The target is a thioesterase superfamily protein from Beijerinckia.

Target sequence: MNLWFRLLNIVLGSLVRRRLTFEEQSILLFRVMPHDLDLNVHMNNARYLALMDLGRIDFLLRSGVWRRVRKLGGHAVVGGLLVRFRRPLAPFQAVTLTTECVYWDEKWVYFSHQMKSAGRLVCLTVARTAFIRDGVVLPPHEVIPKEISSRSVPDWITQWSDLDGSFAGQLA

Starting binder sequence: SKEARLAFIRLLIRSLQNIIIGADNELDATDEFIAKYHPTDPEIRRQIRAAKKHLRANRKAHVDLLKILREEEKQ

In silico complex, binder last:
């Protein structure tokens, strides 16, 4: 329910807020509201991920990447998540959500999401995202400004890819 | 074009109205939370006051913007 209103604020805000380079961070401030709570009177785990979606939307809108994706007829999908919950969020607790691109290759763009409250880490997530047009991957180099080079691959991303292969192969 | 401008202004007006309704719904939900749980922890009570203050300020800012857009709609 309240996610729709937060989404509207982000979309309208993107019309007036400072543009981001692809190497900068999106920073969103929000507060835990009663509609975010589960039966234990703490923020619902799925709600953490939904707010992180808003962080990616803010980043993509303000960096100009979303406009380029839409111009090519594409959309974004999340193809994997690593989530580490560190602390619960209580009612009305103020939260800072930081979103940034940490790596990209020929298929995936990796976003880190860091939620903090009162200077303490609450949740850390990495979202593995692809852009898709008509069921086919749009390579990130077609939508990321050409003057921006990706970094060398972090070891944990390689380890994550290897784990995915092992996991999917054994459970398929 | 004038028709495209009016369509965009009207879309913004509807979006602002929904944001204002959302703020009112969150204020109501906050009051319901207080009535249900009767929080006594000073830190939680401080956060509730801050939340309501921010909601009211945000609501007012969007109401003020809505007034500006309704004047633009007339032109």
């Amino acid at each position: 329910m309240n996610l729709w209103f937060r989404l509207l604020n982000i979309v309208l805000g993107s019309l007036v807020r400072r543009r981001l380079t692809f190497e900068e961070q999106s920073i969103l401030l929000f507060r835990v509201m009663p509609h975010d709570l589960d039966l234990n009177v703490h923020m619902n785990n799925a709600r953490y991920l939904a707010l992180m979606d808003l962080g990616r939307i803010d980043f993509l809108l303000r960096s100009g990447v979303w406009r380029r994706v839409r111009k090519l007829g594409g959309h974004a999908v999340v193809g994997g998540l690593l989530v580490r919950f560190r602390r619960p969020l209580a009612p009305f607790q103020a939260v800072t959500l930081t979103t940034e691109c940490v790596y990209w290759d020929e298929k995936w763009v990796y976003f880190s999401h860091q939620m903090k409250s009162a200077g303490r880490l609450v949740c850390l997530t990495v979202a593995r995202t692809a852009f898709i047009r008509d069921g086919v991957v749009l390579p990130p180099h077609e939508v990321i400004p050409k003057e921006i080079s990706s970094r060398s691959v972090p070891d944990w991303i390689t380890q994550w890819s290897d784990l995915d292969g092992s996991f999917a192969g054994q459970l398929a | 074009s004038k028709e495209a401008r009016l369509a965009f202004i009207r879309l913004l007006i509807r979006s602002l109205q929904n944001i204002i309704i959302g703020a009112d719904n969150e204020l109501d939900a906050t009051d319901e939370f207080i009535a249900k749980y009767h929080p006594t922890d000073p830190e939680i009570r401080r956060q509730i006051r801050a939340a309501k203050k921010h909601l009211r300020a945000n609501r007012k800012a969007h109401v003020d913007l809505l007034k500006i857009l309704r004047e633009e709609e007339k032109q």

All structures and effects described here come from computational prediction, and none has been confirmed by experiment.

## Candidate 1

The Gly22Glu + Glu26Asn variant has lower predicted affinity than the starting binder, which remains the working design. On the binder's first helix, Gly22 only grazes target Phe5, whereas Glu22 rests against it. Glu26 hydrogen-bonds to target Asn2 and His35 and touches Met33; the shorter Asn26 keeps the last two contacts but loses Asn2. The cost may come from that lost bond or from placing a charge beside an aromatic ring.

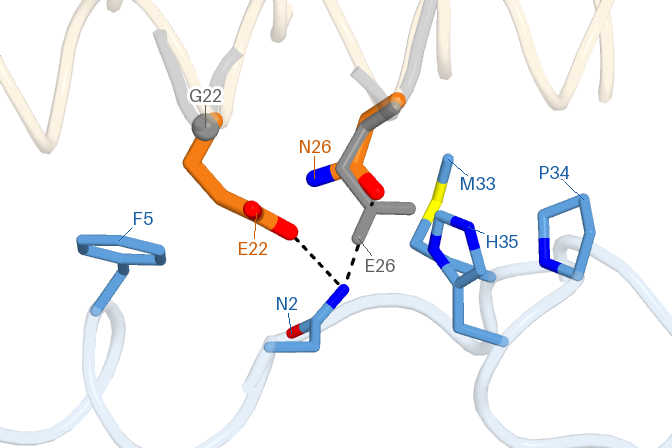
Gly22Glu + Glu26Asn near target Asn2, Phe5, Met33 and His35, with old side chains gray, new ones orange and target residues blue. Only one of the repeated predictions is pictured each time, with dashes for its possible hydrogen bonds; some don't hold up in repeat predictions, and the text doesn't count them.

## Candidate 2

With Glu26Met + Ala29Gly present, the binder's predicted grip stays about the same. Met26 gives up glutamate's hydrogen bonds and lies against target Asn2, Phe5 and Met33. Removing the Ala29 methyl group reduces its contact with target Pro34 to a light touch, while binder Ser15 settles against target Leu12. New packing may offset what is lost, and neither change is kept.

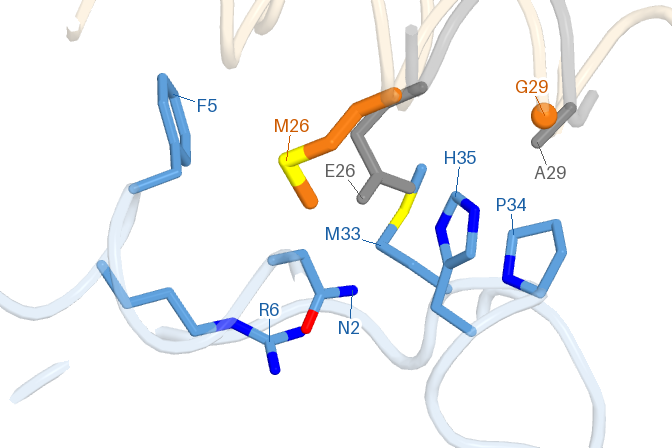
Glu26Met + Ala29Gly beside target Asn2, Phe5, Met33, Pro34 and His35.

## Candidate 3

The modelled interaction between the target and the Phe33Leu + Ala51Glu variant suffers badly. In the working design, Phe33 on the first helix sits against target Leu37, Pro91 and Phe92, and Ala51 on the second skims target Arg31 and Phe92. The variant cannot be placed reliably, so its contacts are unknown. Leucine may cover the hydrophobic patch less well, or glutamate may not fit where alanine does.

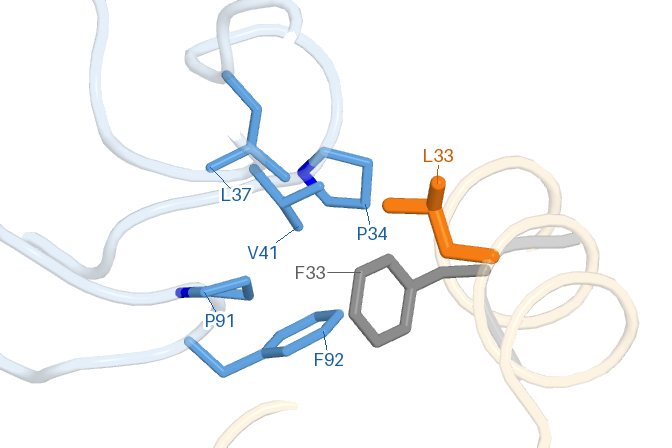
Phe33Leu laid onto the working design's pose, near target Leu37, Pro91 and Phe92.

## Candidate 4

With Glu26Tyr + Ala51Glu applied, predicted binding is greatly reduced, and again no dependable pose emerges. Tyrosine puts a bulky ring where Glu26 bonds to target Asn2 and His35. Ala51Glu has now appeared in two large losses, which casts suspicion on a long, charged side chain beside target Phe92, although neither candidate tests it alone.

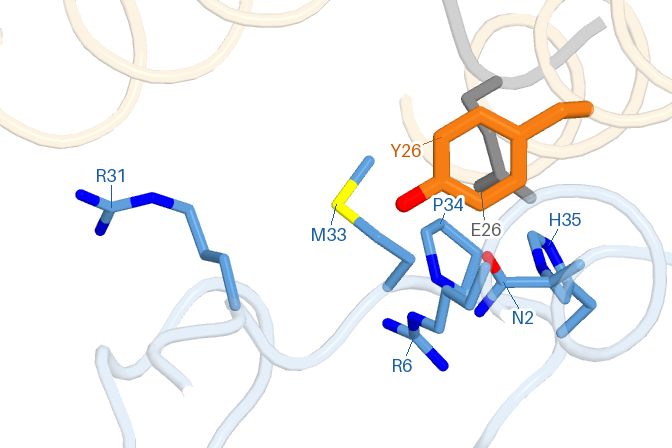
Glu26Tyr with target Asn2, Arg6, Arg31, Met33 and His35.

## Candidate 5

As for Glu26Asn + Gln47Ile, this variant is predicted to bind far more loosely. Gln47, on the binder's second helix, hydrogen-bonds to target Arg31 and leans on Phe92, and an isoleucine side chain cannot make that bond. The new contacts are uncertain, but Glu26Asn accompanies a smaller loss in candidate 1, which suggests that the polar group at position 47 matters.

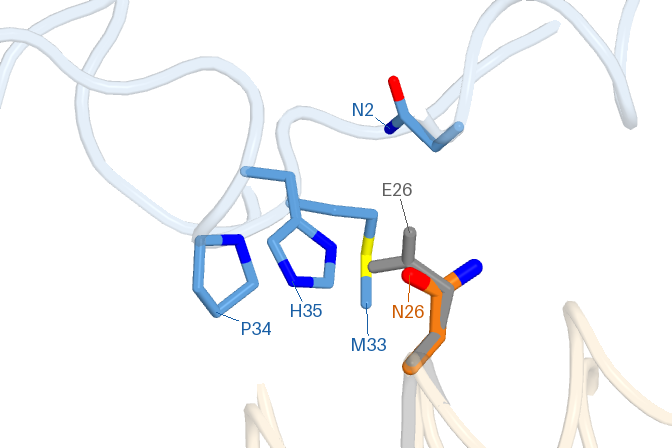
Glu26Asn superimposed on the working design's pose, beside target Asn2, Met33 and His35.

## Candidate 6

The Leu16Met + Ala29Gln variant has a computed affinity similar to that of the working design. On the first helix, Met16 brushes target Leu12 just as leucine does. Gln29 keeps alanine's contact with target Pro34 and also reaches His35, while binder Ile19 loses contact with target Asn9. The longer reach brings no net gain, and the pair is set aside.

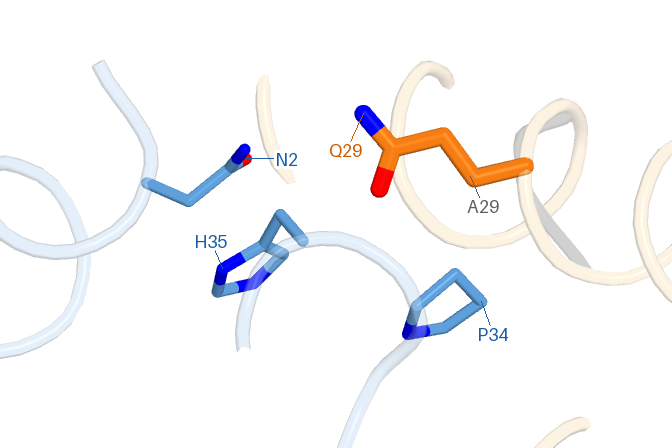
Ala29Gln next to target Asn2, Pro34 and His35.

## Candidate 7

When Leu16Phe + Ile19Arg is present, the binder's hold is expected to loosen. Ile19 normally rests on target Leu8 and Asn9, part of the helical surface where binder Leu16 approaches target Leu12. A charged arginine may suit this largely nonpolar surface poorly, or phenylalanine may crowd it. Without a trustworthy pose, both explanations remain guesses.

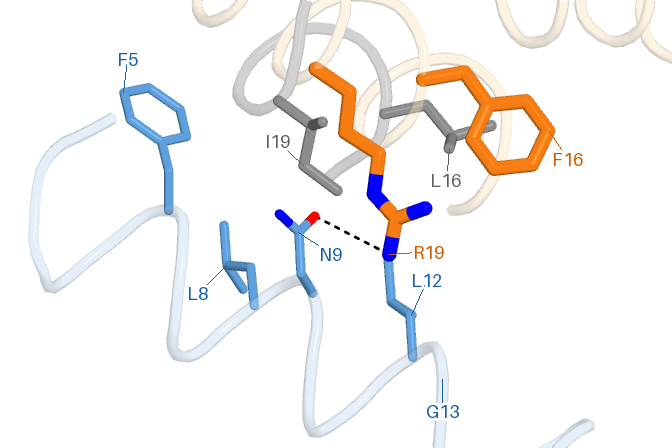
Leu16Phe + Ile19Arg near target Phe5, Leu8, Asn9 and Leu12.

## Candidate 8

The predicted interaction between the target and the Glu26Leu + Ile48Val variant is essentially unaffected. Like methionine earlier, Leu26 trades hydrogen bonds for packing against target Asn2, Phe5 and Met33, and binder Ser15 again meets target Leu12. On the second helix, the smaller Val48 preserves isoleucine's contact with target Phe92. Both changes seem tolerated, but neither is adopted.

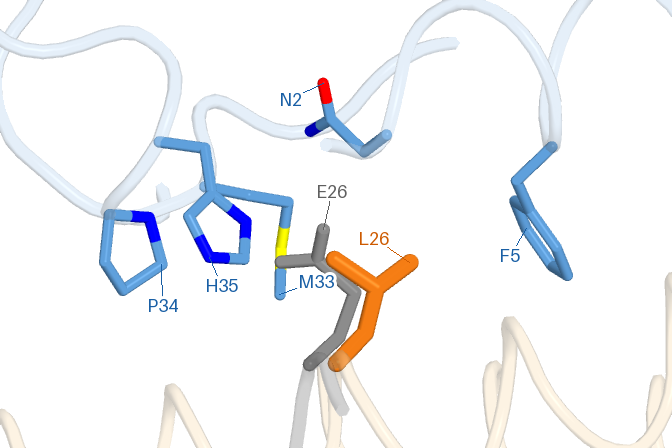
Glu26Leu among target Asn2, Phe5, Met33 and His35.

## Candidate 9

With Gln47Tyr + Ala51Gln applied, modelled binding falls sharply, and the binder has no reliable placement. Both changes enlarge side chains facing target Arg31 and Phe92, where Gln47 makes its hydrogen bond and Ala51 makes only slight contact. Crowding is a plausible cause. It would also fit the Ala51Glu results, since glutamine has roughly glutamate's size without its charge.

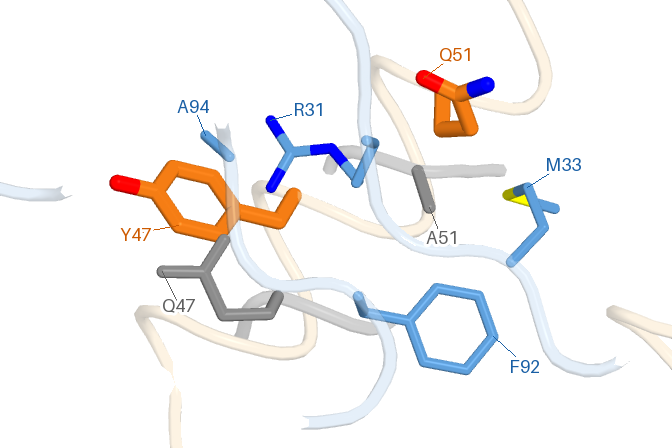
Gln47Tyr + Ala51Gln with target Arg31, Met33, Phe92 and Ala94.

## Candidate 10

For Gly22Glu + His62Ser, the prediction is looser binding, so the starting binder is still the working design. Unlike glycine, Glu22 presses against target Met1 and Phe5 and hydrogen-bonds to the backbone of Asn2. Target Asn9, however, loses both its packing with binder Ile19 and its faint contact with position 62 on the second helix. Both candidates carrying Gly22Glu fare worse despite its added contacts, though each includes another change.

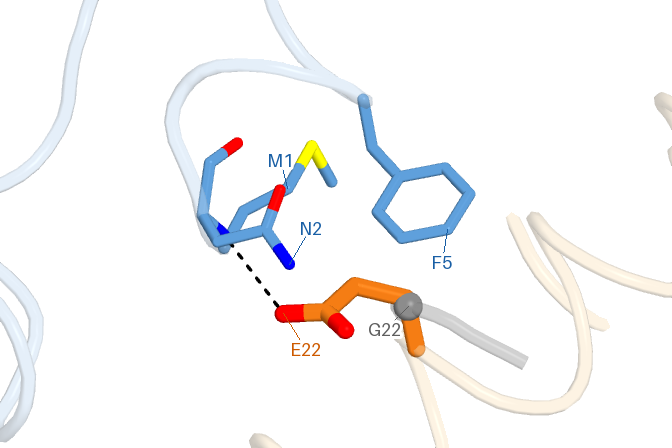
Gly22Glu beside target Met1, Asn2 and Phe5.

## Candidate 11

The Ser15Gly + Gln47Asn variant has much higher predicted affinity and becomes the working design. On the first helix, Gly15 lightly touches target Leu8 and Leu12, as serine does. Asn47 retains the hydrogen bond to target Arg31 and the contact with Phe92, so the contacts do not explain the gain. Smaller side chains may let the helices seat more comfortably, but neither change can be credited alone.

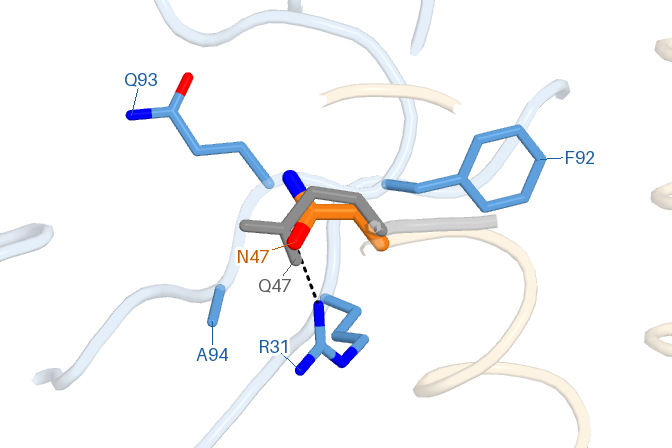
Gln47Asn with target Arg31, Phe92, Gln93 and Ala94.

## Candidate 12

Once Phe33Leu + Ala51Glu is added to the new working design, its predicted hold loosens greatly. Before the change, Phe33 spans target Pro34, Leu37, Val41, Pro91 and Phe92, and Ala51 still skims Arg31 and Phe92. Afterward there is no credible pose, as in candidate 3. The improved background does not rescue this pair, which may remove useful bulk at one position and add unwanted bulk at the other.

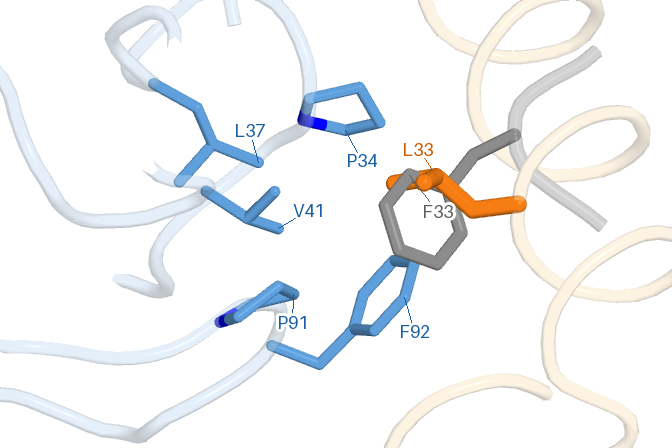
Phe33Leu among target Pro34, Leu37, Val41, Pro91 and Phe92.

## Candidate 13

The computed interaction between the target and the Ser1Gly + Asp28Lys variant is about the same as the working design's. Binder position 1 lies in the terminal loop and position 28 in the first helix, and neither contacts the target consistently before or after. That probably explains why even a charge reversal matters so little. Neither change is carried forward.

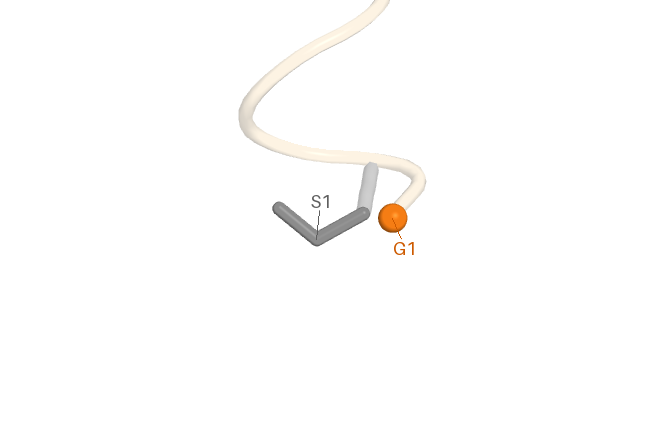
Ser1Gly, with no target residue close enough to be drawn.

## Candidate 14

With Leu16Val + His54Glu applied, predicted binding is enhanced, and both changes join the working design. His54, on the second helix, has no stable partner on the target, whereas Glu54 lies against target Arg31 and forms a salt bridge with it. Val16 stays at the fringe of target Leu12, and binder Ala29 loses its packing with target Pro34. The new charge pair is the likeliest source of the gain, although it is not tested alone.

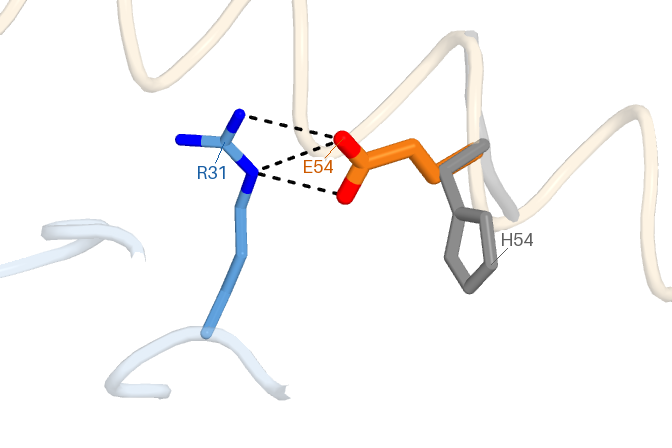
His54Glu beside target Arg31.

## Candidate 15

As for Phe8Tyr + Glu26Gly, the variant is expected to bind much like the working design and is not adopted. Either ring at binder position 8, on the first helix, only grazes target Leu15. Gly26 gives up glutamate's packing against target Phe5, Met33 and His35 and its bond to His35, leaving a slight touch on Met33.

Elsewhere, binder Ala29 regains target Pro34 and binder Ala51 settles against target Arg31 and Phe92, while Glu54 loses its packing with that arginine. These shifts may compensate, or the side chain at position 26 may simply contribute little.

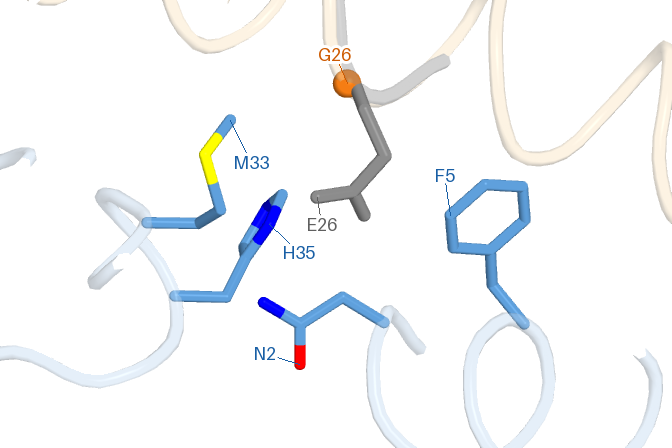
Glu26Gly near target Asn2, Phe5, Met33 and His35.

## What the target wants from a binder

The best design overall is candidate 14, which carries Ser15Gly + Leu16Val + Gln47Asn + His54Glu. Its interface is modelled with confidence, and it is predicted to bind far better than the start.

Final binder sequence: SKEARLAFIRLLIRGVQNIIIGADNELDATDEFIAKYHPTDPEIRRNIRAAKKELRANRKAHVDLLKILREEEKQ

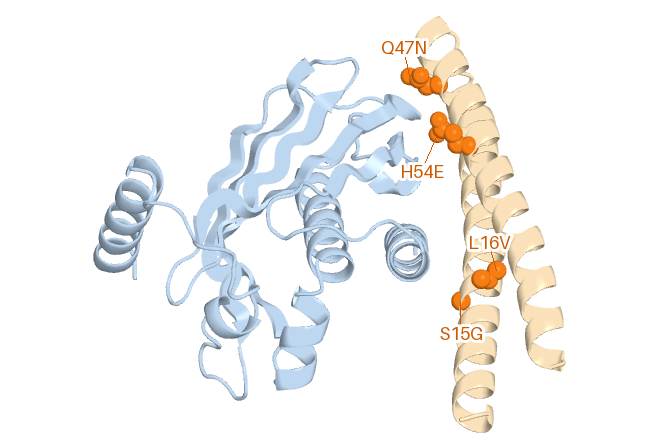
The final complex, with the target pale blue, the binder pale orange and side chains that differ from the start as orange spheres.

The predictions favor hydrophobic coverage of two target surfaces. Binder Phe33 covers the patch formed by Pro34, Leu37, Val41, Pro91 and Phe92, supported by Tyr37 on target Val41 and by Thr30 and Ile48 on target Phe92; valine also seems acceptable at 48. Along the target's N-terminal helix, binder Ile19 meets Leu8, Asn9 and Leu12, binder Ala23 and Leu55 meet Phe5, and binder Asn58 adds a hydrogen bond to Asn9.

Around target Arg31, they favor a short hydrogen-bonding amide at binder position 47, an acid at 54 and a small alanine at 51. Glycine at 15 and valine at 16 accompany the gains, while position 26 accepts glutamate, methionine, leucine or glycine in the combinations tried.

The predictions disfavor designs with glutamate or glutamine at 51, isoleucine or tyrosine at 47, leucine at 33, arginine at 19 or glutamate at 22. Because every change comes paired with another, these preferences are inferences, and partners such as Leu16Phe, Glu26Asn, Glu26Tyr and His62Ser may share responsibility for the losses.